The target is an SCP domain-containing protein from Pentapetalae, or possibly one domain of it.

Target sequence: MVWDANVAAYAQNYANERRGDCNLVHSSGGPYGENLAKGSGDFTGTAAVNSWVGEKASYDHNSNTCAQGAVCGHYTQVVWRNSVKLGCARVQCTNNGWWFVICSYSPRGNYVGQSPY

Starting binder sequence: SKKRRIYERERKEANRLFKKYWPKIENEEAQAAAGAILLYAYAEFMDDPEIAEEYYEIMKAEAKKHPNSKAFREMMEIAEEAMEEARAANQ

The two are predicted to dock like this:
């Protein structure tokens, strides 16, 4: 996986689109996988990454399952072997002053029934 | 554990592109987030522990240029934890 300027430009443009409402809504019909996060205060891009990879604690690779009631989709996208391009953006939202963080992945991961590795 | 096949040529190209582009990302927050993701993914798979160690050292050198950055400090915390786990599992 490597940084890609086109994926990053997409992520930046989408983050700018969300500044007005700060809603964790995935881009419609986009070609990329997406991890989203938001937070108040000094919520950093790396704080978002820490939250996403922290889902590993709920993930069982042998069965490719997530613990009941948990979410693992951010972690599985981070480690999705076939996703080879990455781009990220962070913007401050105009509606509430929170920070919105997006990382976009190409090709997208998290296909139903497939293991990330 | 069972590992996916390693594409050595693609791995070497990915390493070359990381060294070329990651240090030049102008947005500090994006650079730190990307660094954490990239290292975590390589360390998690242990498909290429030599590349993971190299990324770690490059990221560490870049973080020294930003001693007051919360983003880079947190990037290094993620990286150090991922490398510790990977090294223990690989021994």
């Amino acid at each position: 996986m490597v940084w890609d300027a086109n994926v990053a430009a997409y992520a930046q443009n989408y983050a700018n689109e969300r500044r007005g409402d700060c809603n964790l809504v995935h881009s419609s019909g986009g070609p990329y996988g997406e991890n989203l996060a938001k937070g108040s205060g000094d919520f950093t891009g790396t704080a978002a990454v820490n939250s996403w990879v922290g889902e590993k604690a709920s993930y069982d690779h042998n069965s490719n399952t997530c613990a009941q009631g948990a979410v693992c989709g951010h972690y599985t996208q981070v480690v999705w072997r076939n996703s080879v391009k990455l781009g990220c953006a962070r913007v401050q939202c105009t509606n509430n002053g929170w920070w919105f963080v997006i990382c976009s992945y190409s090709p997208r991961g998290n296909y139903v029934g497939q293991s990330p590795y | 554990s069972k590992k996916r096949r390693i594409y050595e040529r693609e791995r070497k190209e990915a390493n070359r592109l990381f060294k070329k582009y990651w240090p030049k990302i102008e947005n500090e927050e994006a650079q730190a987030a990307a660094g954490a993701i990239l290292l975590y993914a390589y360390a998690e798979f242990m498909d290429d522990p030599e590349i993971a160690e190299e990324y770690y050292e490059i990221m560490k050198a870049e973080a020294k240029k930003h001693p007051n950055s919360k983003a880079f400090r947190e990037m290094m915390e993620i990286a150090e934890e991922a490398m510790e786990e990977a090294r223990a599992a690989n021994q």

All structures and binding changes described here are computational predictions, not experimental observations.

## Design 1: Lys70 to Ala

In the starting baseline, binder Lys70 in helix 4 forms a salt bridge and a backbone hydrogen bond with target Asp42 and rests against Thr44. Mutating it to Ala is predicted to be damaging. The complex cannot be modelled reliably, but alanine presumably lacks the reach and polar tip needed to hold this target loop.

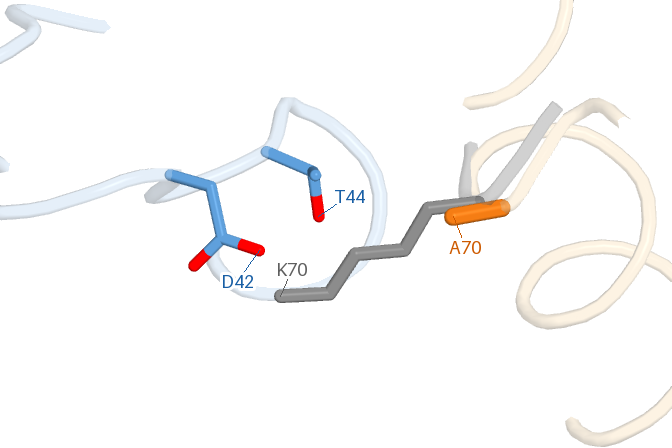
Lys70 to Ala beside target Asp42 and Thr44, with the old side chain gray, the new one orange and target residues blue. In every panel, a dashed line is a polar contact in that particular model; the text follows the consensus of the predictions, so the two can differ.

## Design 2: Tyr42 to Lys

Binder Tyr42, in helix 2, has no persistent contact with the target. Its mutation to Lys is predicted to be advantageous and enters the baseline. The lysine makes no lasting contact either, so direct interactions do not explain the gain.

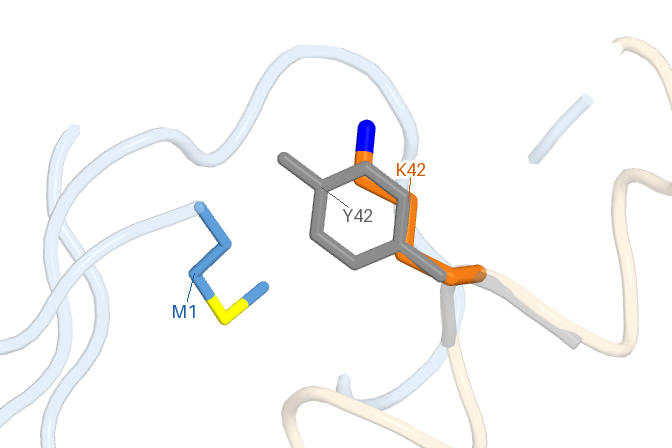
Tyr42 to Lys, shown with target Met1.

## Design 3: positions 17, 36, 71 and 78

This design combines Leu17 to Phe, Ala36 to Phe, Ala71 to Lys and Ile78 to Thr. In the baseline, Leu17 touches target Val2, Ala36 touches Val49, the Ala71 backbone hydrogen-bonds to Thr46, and Ile78 lies against Thr46, Val49 and Asn50.

The set is predicted to be severely harmful and yields no dependable binding geometry. Crowding and lost nonpolar contact around target Val49 are plausible causes, but no single mutation can be blamed.

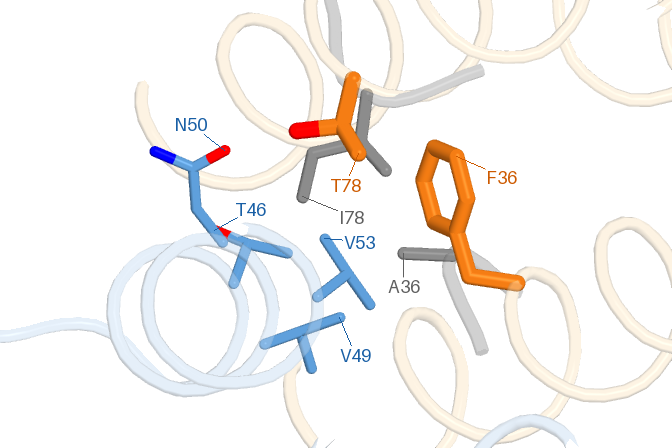
Ile78 to Thr and Ala36 to Phe, laid onto the baseline pose near target Thr46, Val49, Asn50 and Val53.

## Design 4: Tyr40 to Glu

The ring of binder Tyr40, in helix 2, lies against target Val53, Tyr75 and Val79. Mutation to Glu is predicted to be tolerated, and the baseline stays. Glutamate keeps the Val53 contact and reaches Val78, while binder Tyr21 and Glu44 gain contacts with target Val2 and Tyr117. These may offset the missing ring and a lost hydrogen bond from binder Ala71.

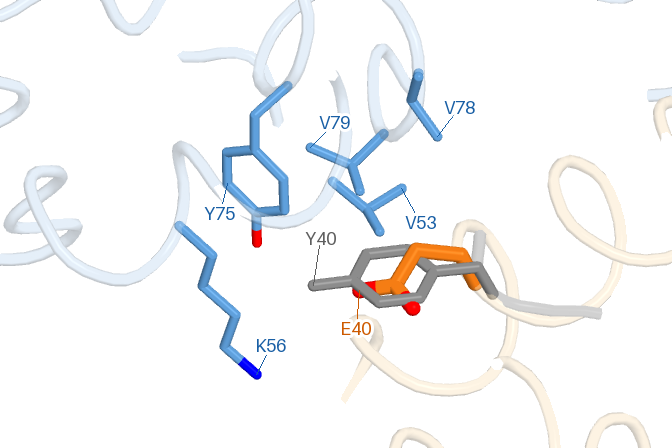
Tyr40 to Glu among target Val53, Lys56, Tyr75, Val78 and Val79.

## Design 5: positions 33, 37, 66 and 71

The mutations are Ala33 to Asp, Ile37 to Phe, His66 to Tyr and Ala71 to Val. Binder Ala33 sits against target Gly45, Ile37 contacts Val49, Leu86 and Cys103, and Ala71 has its backbone bond to Thr46. His66, in a loop, makes no regular contact.

Together they are predicted to be very damaging, and the binder's placement becomes uncertain. A charge or a bulky ring may fit poorly on this closely packed face of helix 2, though the individual effects cannot be separated.

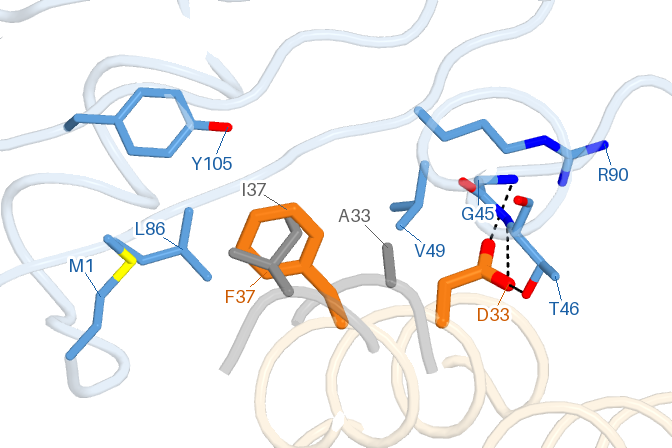
Ile37 to Phe and Ala33 to Asp near target Gly45, Thr46, Val49 and Leu86.

## Design 6: positions 24, 33, 36 and 47

Here Lys24 to Tyr accompanies Ala33 to Asp, Ala36 to Leu and Asp47 to Pro. Binder Lys24 does not engage the target, the alanines touch target Gly45 and Val49 respectively, and Asp47 forms a salt bridge with Arg81.

The combination is predicted to be strongly harmful. Asp33 adds a contact with target Val49 and a bond to the Thr46 backbone, and Leu36 reaches Thr46, while Tyr24 and Pro47 stay clear. Binder Glu10 now pairs with target Arg81, but Glu29 loses its hold on Thr44 and Gly45, and Leu38 leaves Leu86. The larger side chains may displace helix 2, although none is tested alone.

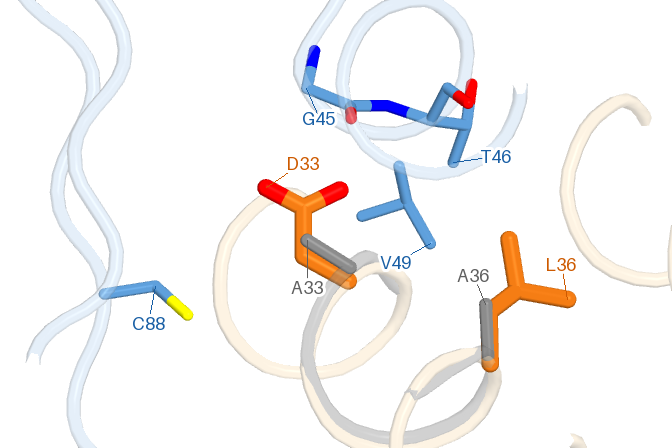
Ala33 to Asp and Ala36 to Leu with target Gly45, Thr46, Val49 and Cys88.

## Design 7: Ala32 to Met

Binder Ala32, in helix 2, only grazes target Thr46. Mutation to Met is predicted to be highly damaging. Methionine gains no further contact, while binder Lys70 loses its Asp42 backbone bond and Thr44 contact, and Glu44 parts from target Tyr75. The added bulk may disturb how the binder's helices sit together.

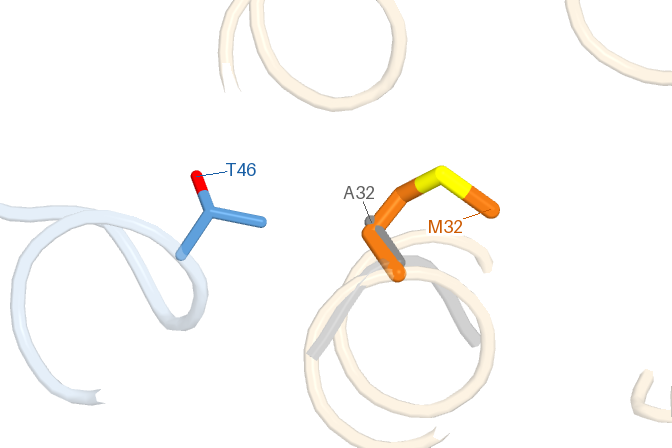
Ala32 to Met next to target Thr46.

## Design 8: Glu74 to Asp

From helix 4, binder Glu74 hydrogen-bonds to target Thr44 and Thr46. Shortening it to Asp is predicted to be harmful. Aspartate touches Thr46 but forms neither bond. Binder Lys70 also loses its polar links to target Asp42, and Ala30 leaves Trp3. With the charge unchanged, side-chain reach appears to be what matters.

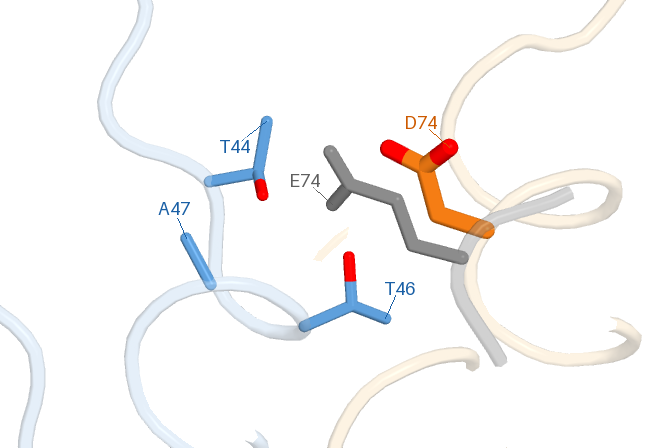
Glu74 to Asp beside target Thr44, Thr46 and Ala47.

## Design 9: Leu17 to Met

Binder Leu17, in helix 1, rests on target Val2. Mutation to Met is predicted to be harmless but brings no gain, so Leu stays in the baseline. Methionine keeps the same contact, suggesting that this site does not require leucine's particular shape.

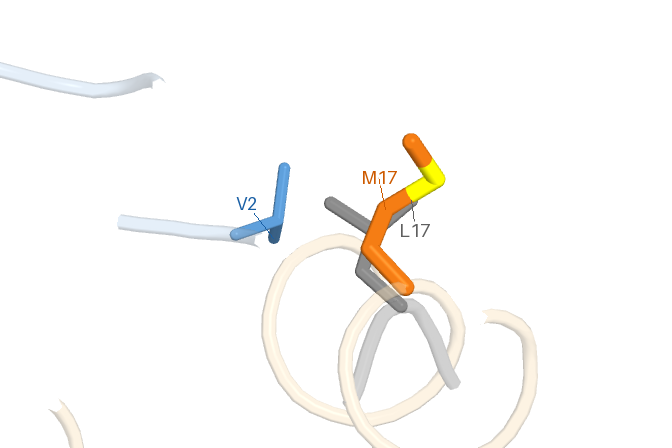
Leu17 to Met against target Val2.

## Design 10: Ala41 to Arg

Binder Ala41, in helix 2, makes only marginal contact with target Val78 and Val79. Mutation to Arg is predicted to be helpful and is carried forward.

Arginine lies along target Met1 and Val78 and hydrogen-bonds to the backbone of Val78, Trp80, Arg81 and Ser83. Its long side chain ends in a group well suited to donating hydrogen bonds to carbonyl oxygens. This probably outweighs the loss of salt bridges from binder Lys70 to target Asp42 and from binder Glu85 to target Lys56.

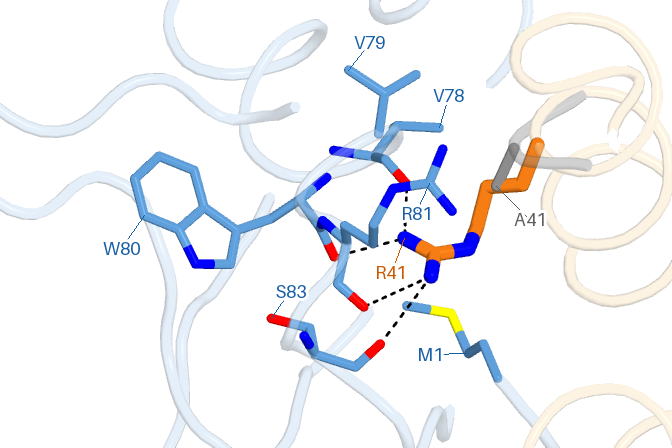
Ala41 to Arg with target Met1, Val78, Val79, Trp80, Arg81 and Ser83.

## Design 11: Tyr40 to Phe

In the baseline containing Arg41, binder Tyr40 still contacts target Val53, Tyr75 and Val79. Mutation to Phe is predicted to be tolerated and is not retained. The ring keeps these neighbors and adds Val78, and the Lys70 and Glu85 salt bridges return without a net benefit. The tyrosine hydroxyl seems dispensable.

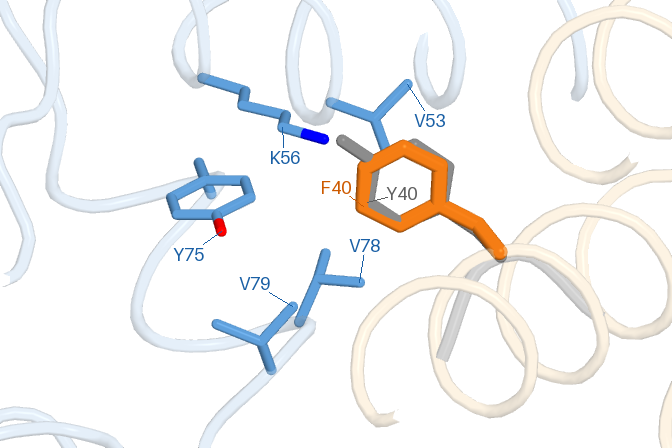
Tyr40 to Phe among target Val53, Lys56, Tyr75, Val78 and Val79.

## Design 12: positions 7, 14, 17 and 29

Tyr7 to Glu, Ala14 to Glu and Leu17 to Glu in helix 1 are combined with Glu29 to Gln in helix 2. Binder Tyr7 touches and hydrogen-bonds to target Arg81, Ala14 brushes Met1 and Val2, and Leu17 contacts Val2. Glu29 lies against Thr44 and Arg90, bonds to the Gly45 backbone and forms a salt bridge with Arg90.

This design is predicted to be advantageous and becomes the baseline. Glu14 now touches target Met1 and hydrogen-bonds to its backbone, Glu17 keeps Val2, and Glu7 is out of contact. Gln29 preserves everything but the salt bridge. An acid near the target's amino terminus is a plausible benefit, but the gain belongs to the set.

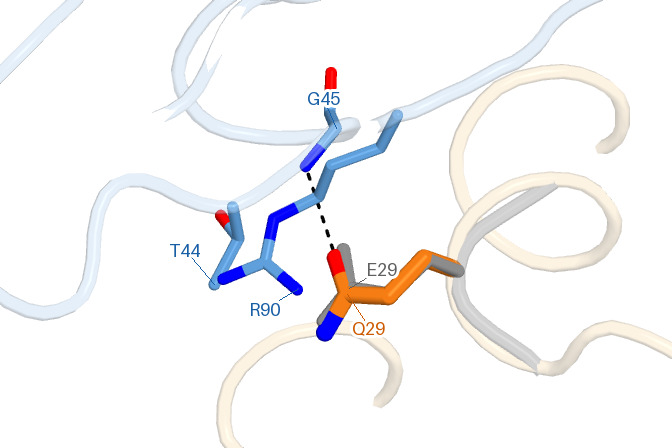
Glu29 to Gln with target Thr44, Gly45 and Arg90.

## Design 13: Ile37 to Gln

Binder Ile37 occupies a nonpolar patch formed by target Val49, Leu86 and Cys103. Mutation to Gln is predicted to be harmless, leaving the baseline as it is. Glutamine retains Val49 and Leu86, exchanges Cys103 for Val78, and hydrogen-bonds to Tyr105. Having a partner for its amide may offset the cost of placing a polar group here.

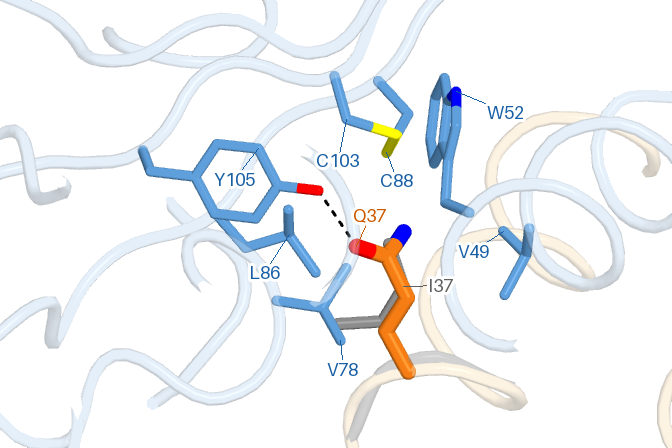
Ile37 to Gln near target Val49, Val78, Leu86, Cys103 and Tyr105.

## Design 14: Tyr40 to Phe

This mutation is now made in the baseline from design 12, where binder Tyr40 has the same target neighbors, Val53, Tyr75 and Val79. It is again predicted to be tolerated, and Tyr remains. Phenylalanine adds Val78, while binder Arg41 shifts its packing from target Val78 to Arg81. The two rings appear interchangeable.

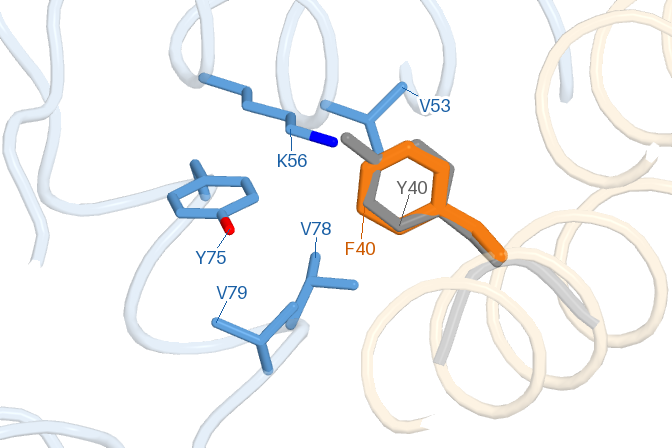
Tyr40 to Phe in the later baseline, with target Val53, Lys56, Tyr75, Val78 and Val79.

## Design 15: Gln29 to Glu

Binder Gln29 touches target Thr44 and Arg90 and bonds to the Gly45 backbone. Reverting it to Glu is predicted to be harmless, with no advantage, so Gln is kept. The Arg90 salt bridge returns, while binder Glu14 no longer rests against target Met1. The bridge seems to add little, and the gain in design 12 probably arose in helix 1.

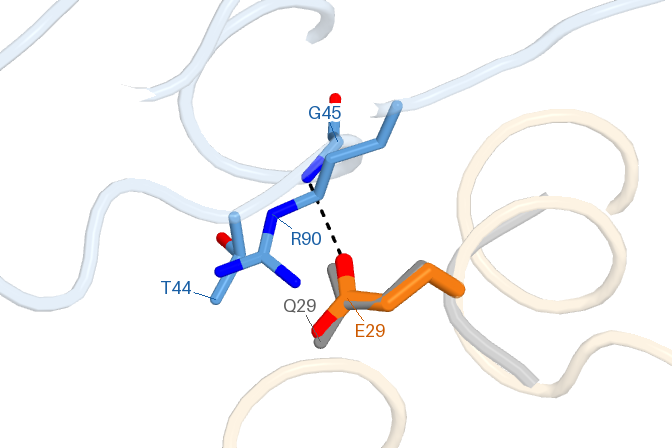
Gln29 to Glu with target Thr44, Gly45 and Arg90.

## Design 16: Met75 to Glu

Binder Met75, in helix 4, only skims target Thr46. Its mutation to Glu is predicted to be severely damaging. Glutamate makes no lasting target contact, and neighboring Glu74 loses its hydrogen bond to Thr46. So small a change in contacts hardly explains the result; methionine may support the binder's own packing, where a charge would be costly.

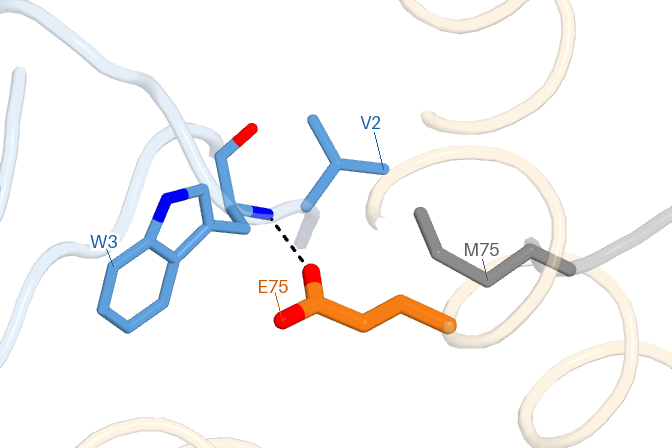
Met75 to Glu, with the baseline binder laid onto the new pose and target Val2 and Trp3 drawn.

## Design 17: positions 25, 38, 44 and 47

The mutations are Ile25 to Phe, Leu38 to Phe, Glu44 to Ile and Asp47 to Glu. Binder Ile25 touches target Trp3, and Leu38 touches Met1 and Leu86. Glu44 contacts Val79 and forms a salt bridge with Lys56, as Asp47 does with Arg81.

Collectively they are predicted to be tolerated, and the baseline is unchanged. Phe25 keeps target Trp3, Phe38 adds Val2 and Trp3, and Glu47 maintains the Arg81 bridge. Ile44 gives up its salt bridge but reaches Tyr117, while binder Glu85 pairs with Lys56. Binder Ala36 and Ile37 lose target Val49 and Cys103 respectively, so gains and losses may cancel.

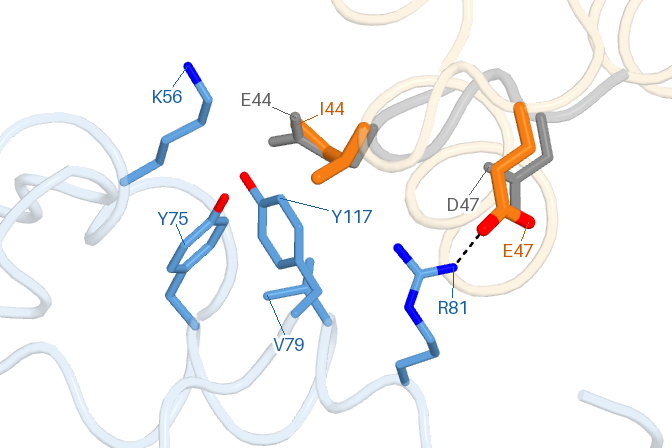
Glu44 to Ile and Asp47 to Glu near target Lys56, Tyr75, Val79, Arg81 and Tyr117.

## The resulting binder

Design 12 is the best overall, with a confidently modelled interface and much better predicted binding than the start. It carries Tyr7 to Glu, Ala14 to Glu, Leu17 to Glu, Glu29 to Gln, Ala41 to Arg and Tyr42 to Lys.

Final sequence: SKKRRIEERERKEENREFKKYWPKIENEQAQAAAGAILLYRKAEFMDDPEIAEEYYEIMKAEAKKHPNSKAFREMMEIAEEAMEEARAANQ

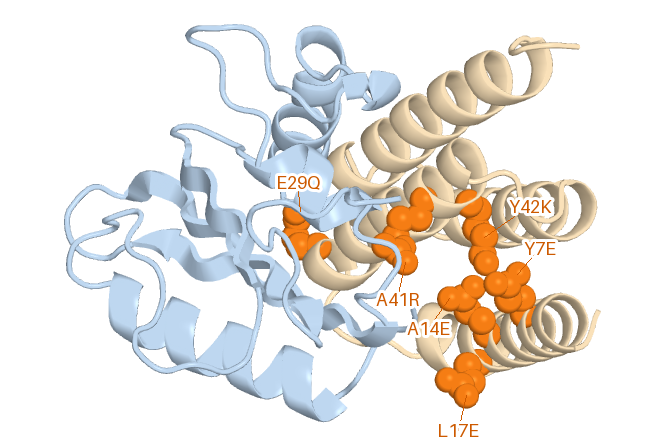
The final complex, with the target pale blue, the binder pale orange and side chains that differ from the start as orange spheres.

The predictions favor an interface centered on binder helix 2. Arg41 bonds to the target backbone between Val78 and Ser83, Ile or Gln at 37 covers Val49 and Leu86, and Leu38 and Phe45 supply nonpolar contact. On helix 4, they favor Lys70 and the full length of Glu74 for hydrogen bonds to target Asp42, Thr44 and Thr46. Glutamates at 7, 14 and 17 are favored as a group, and Lys over Tyr at 42. Binder position 40 accepts Tyr, Phe or Glu, and position 29 accepts Gln or Glu.

The predictions argue against shortening Lys70 or Glu74, enlarging Ala32 to Met, or putting an acid in place of Met75, even though the latter two positions have little target contact. Keeping Ala33 and Ala36 small also looks prudent, although that evidence comes only from combined mutations.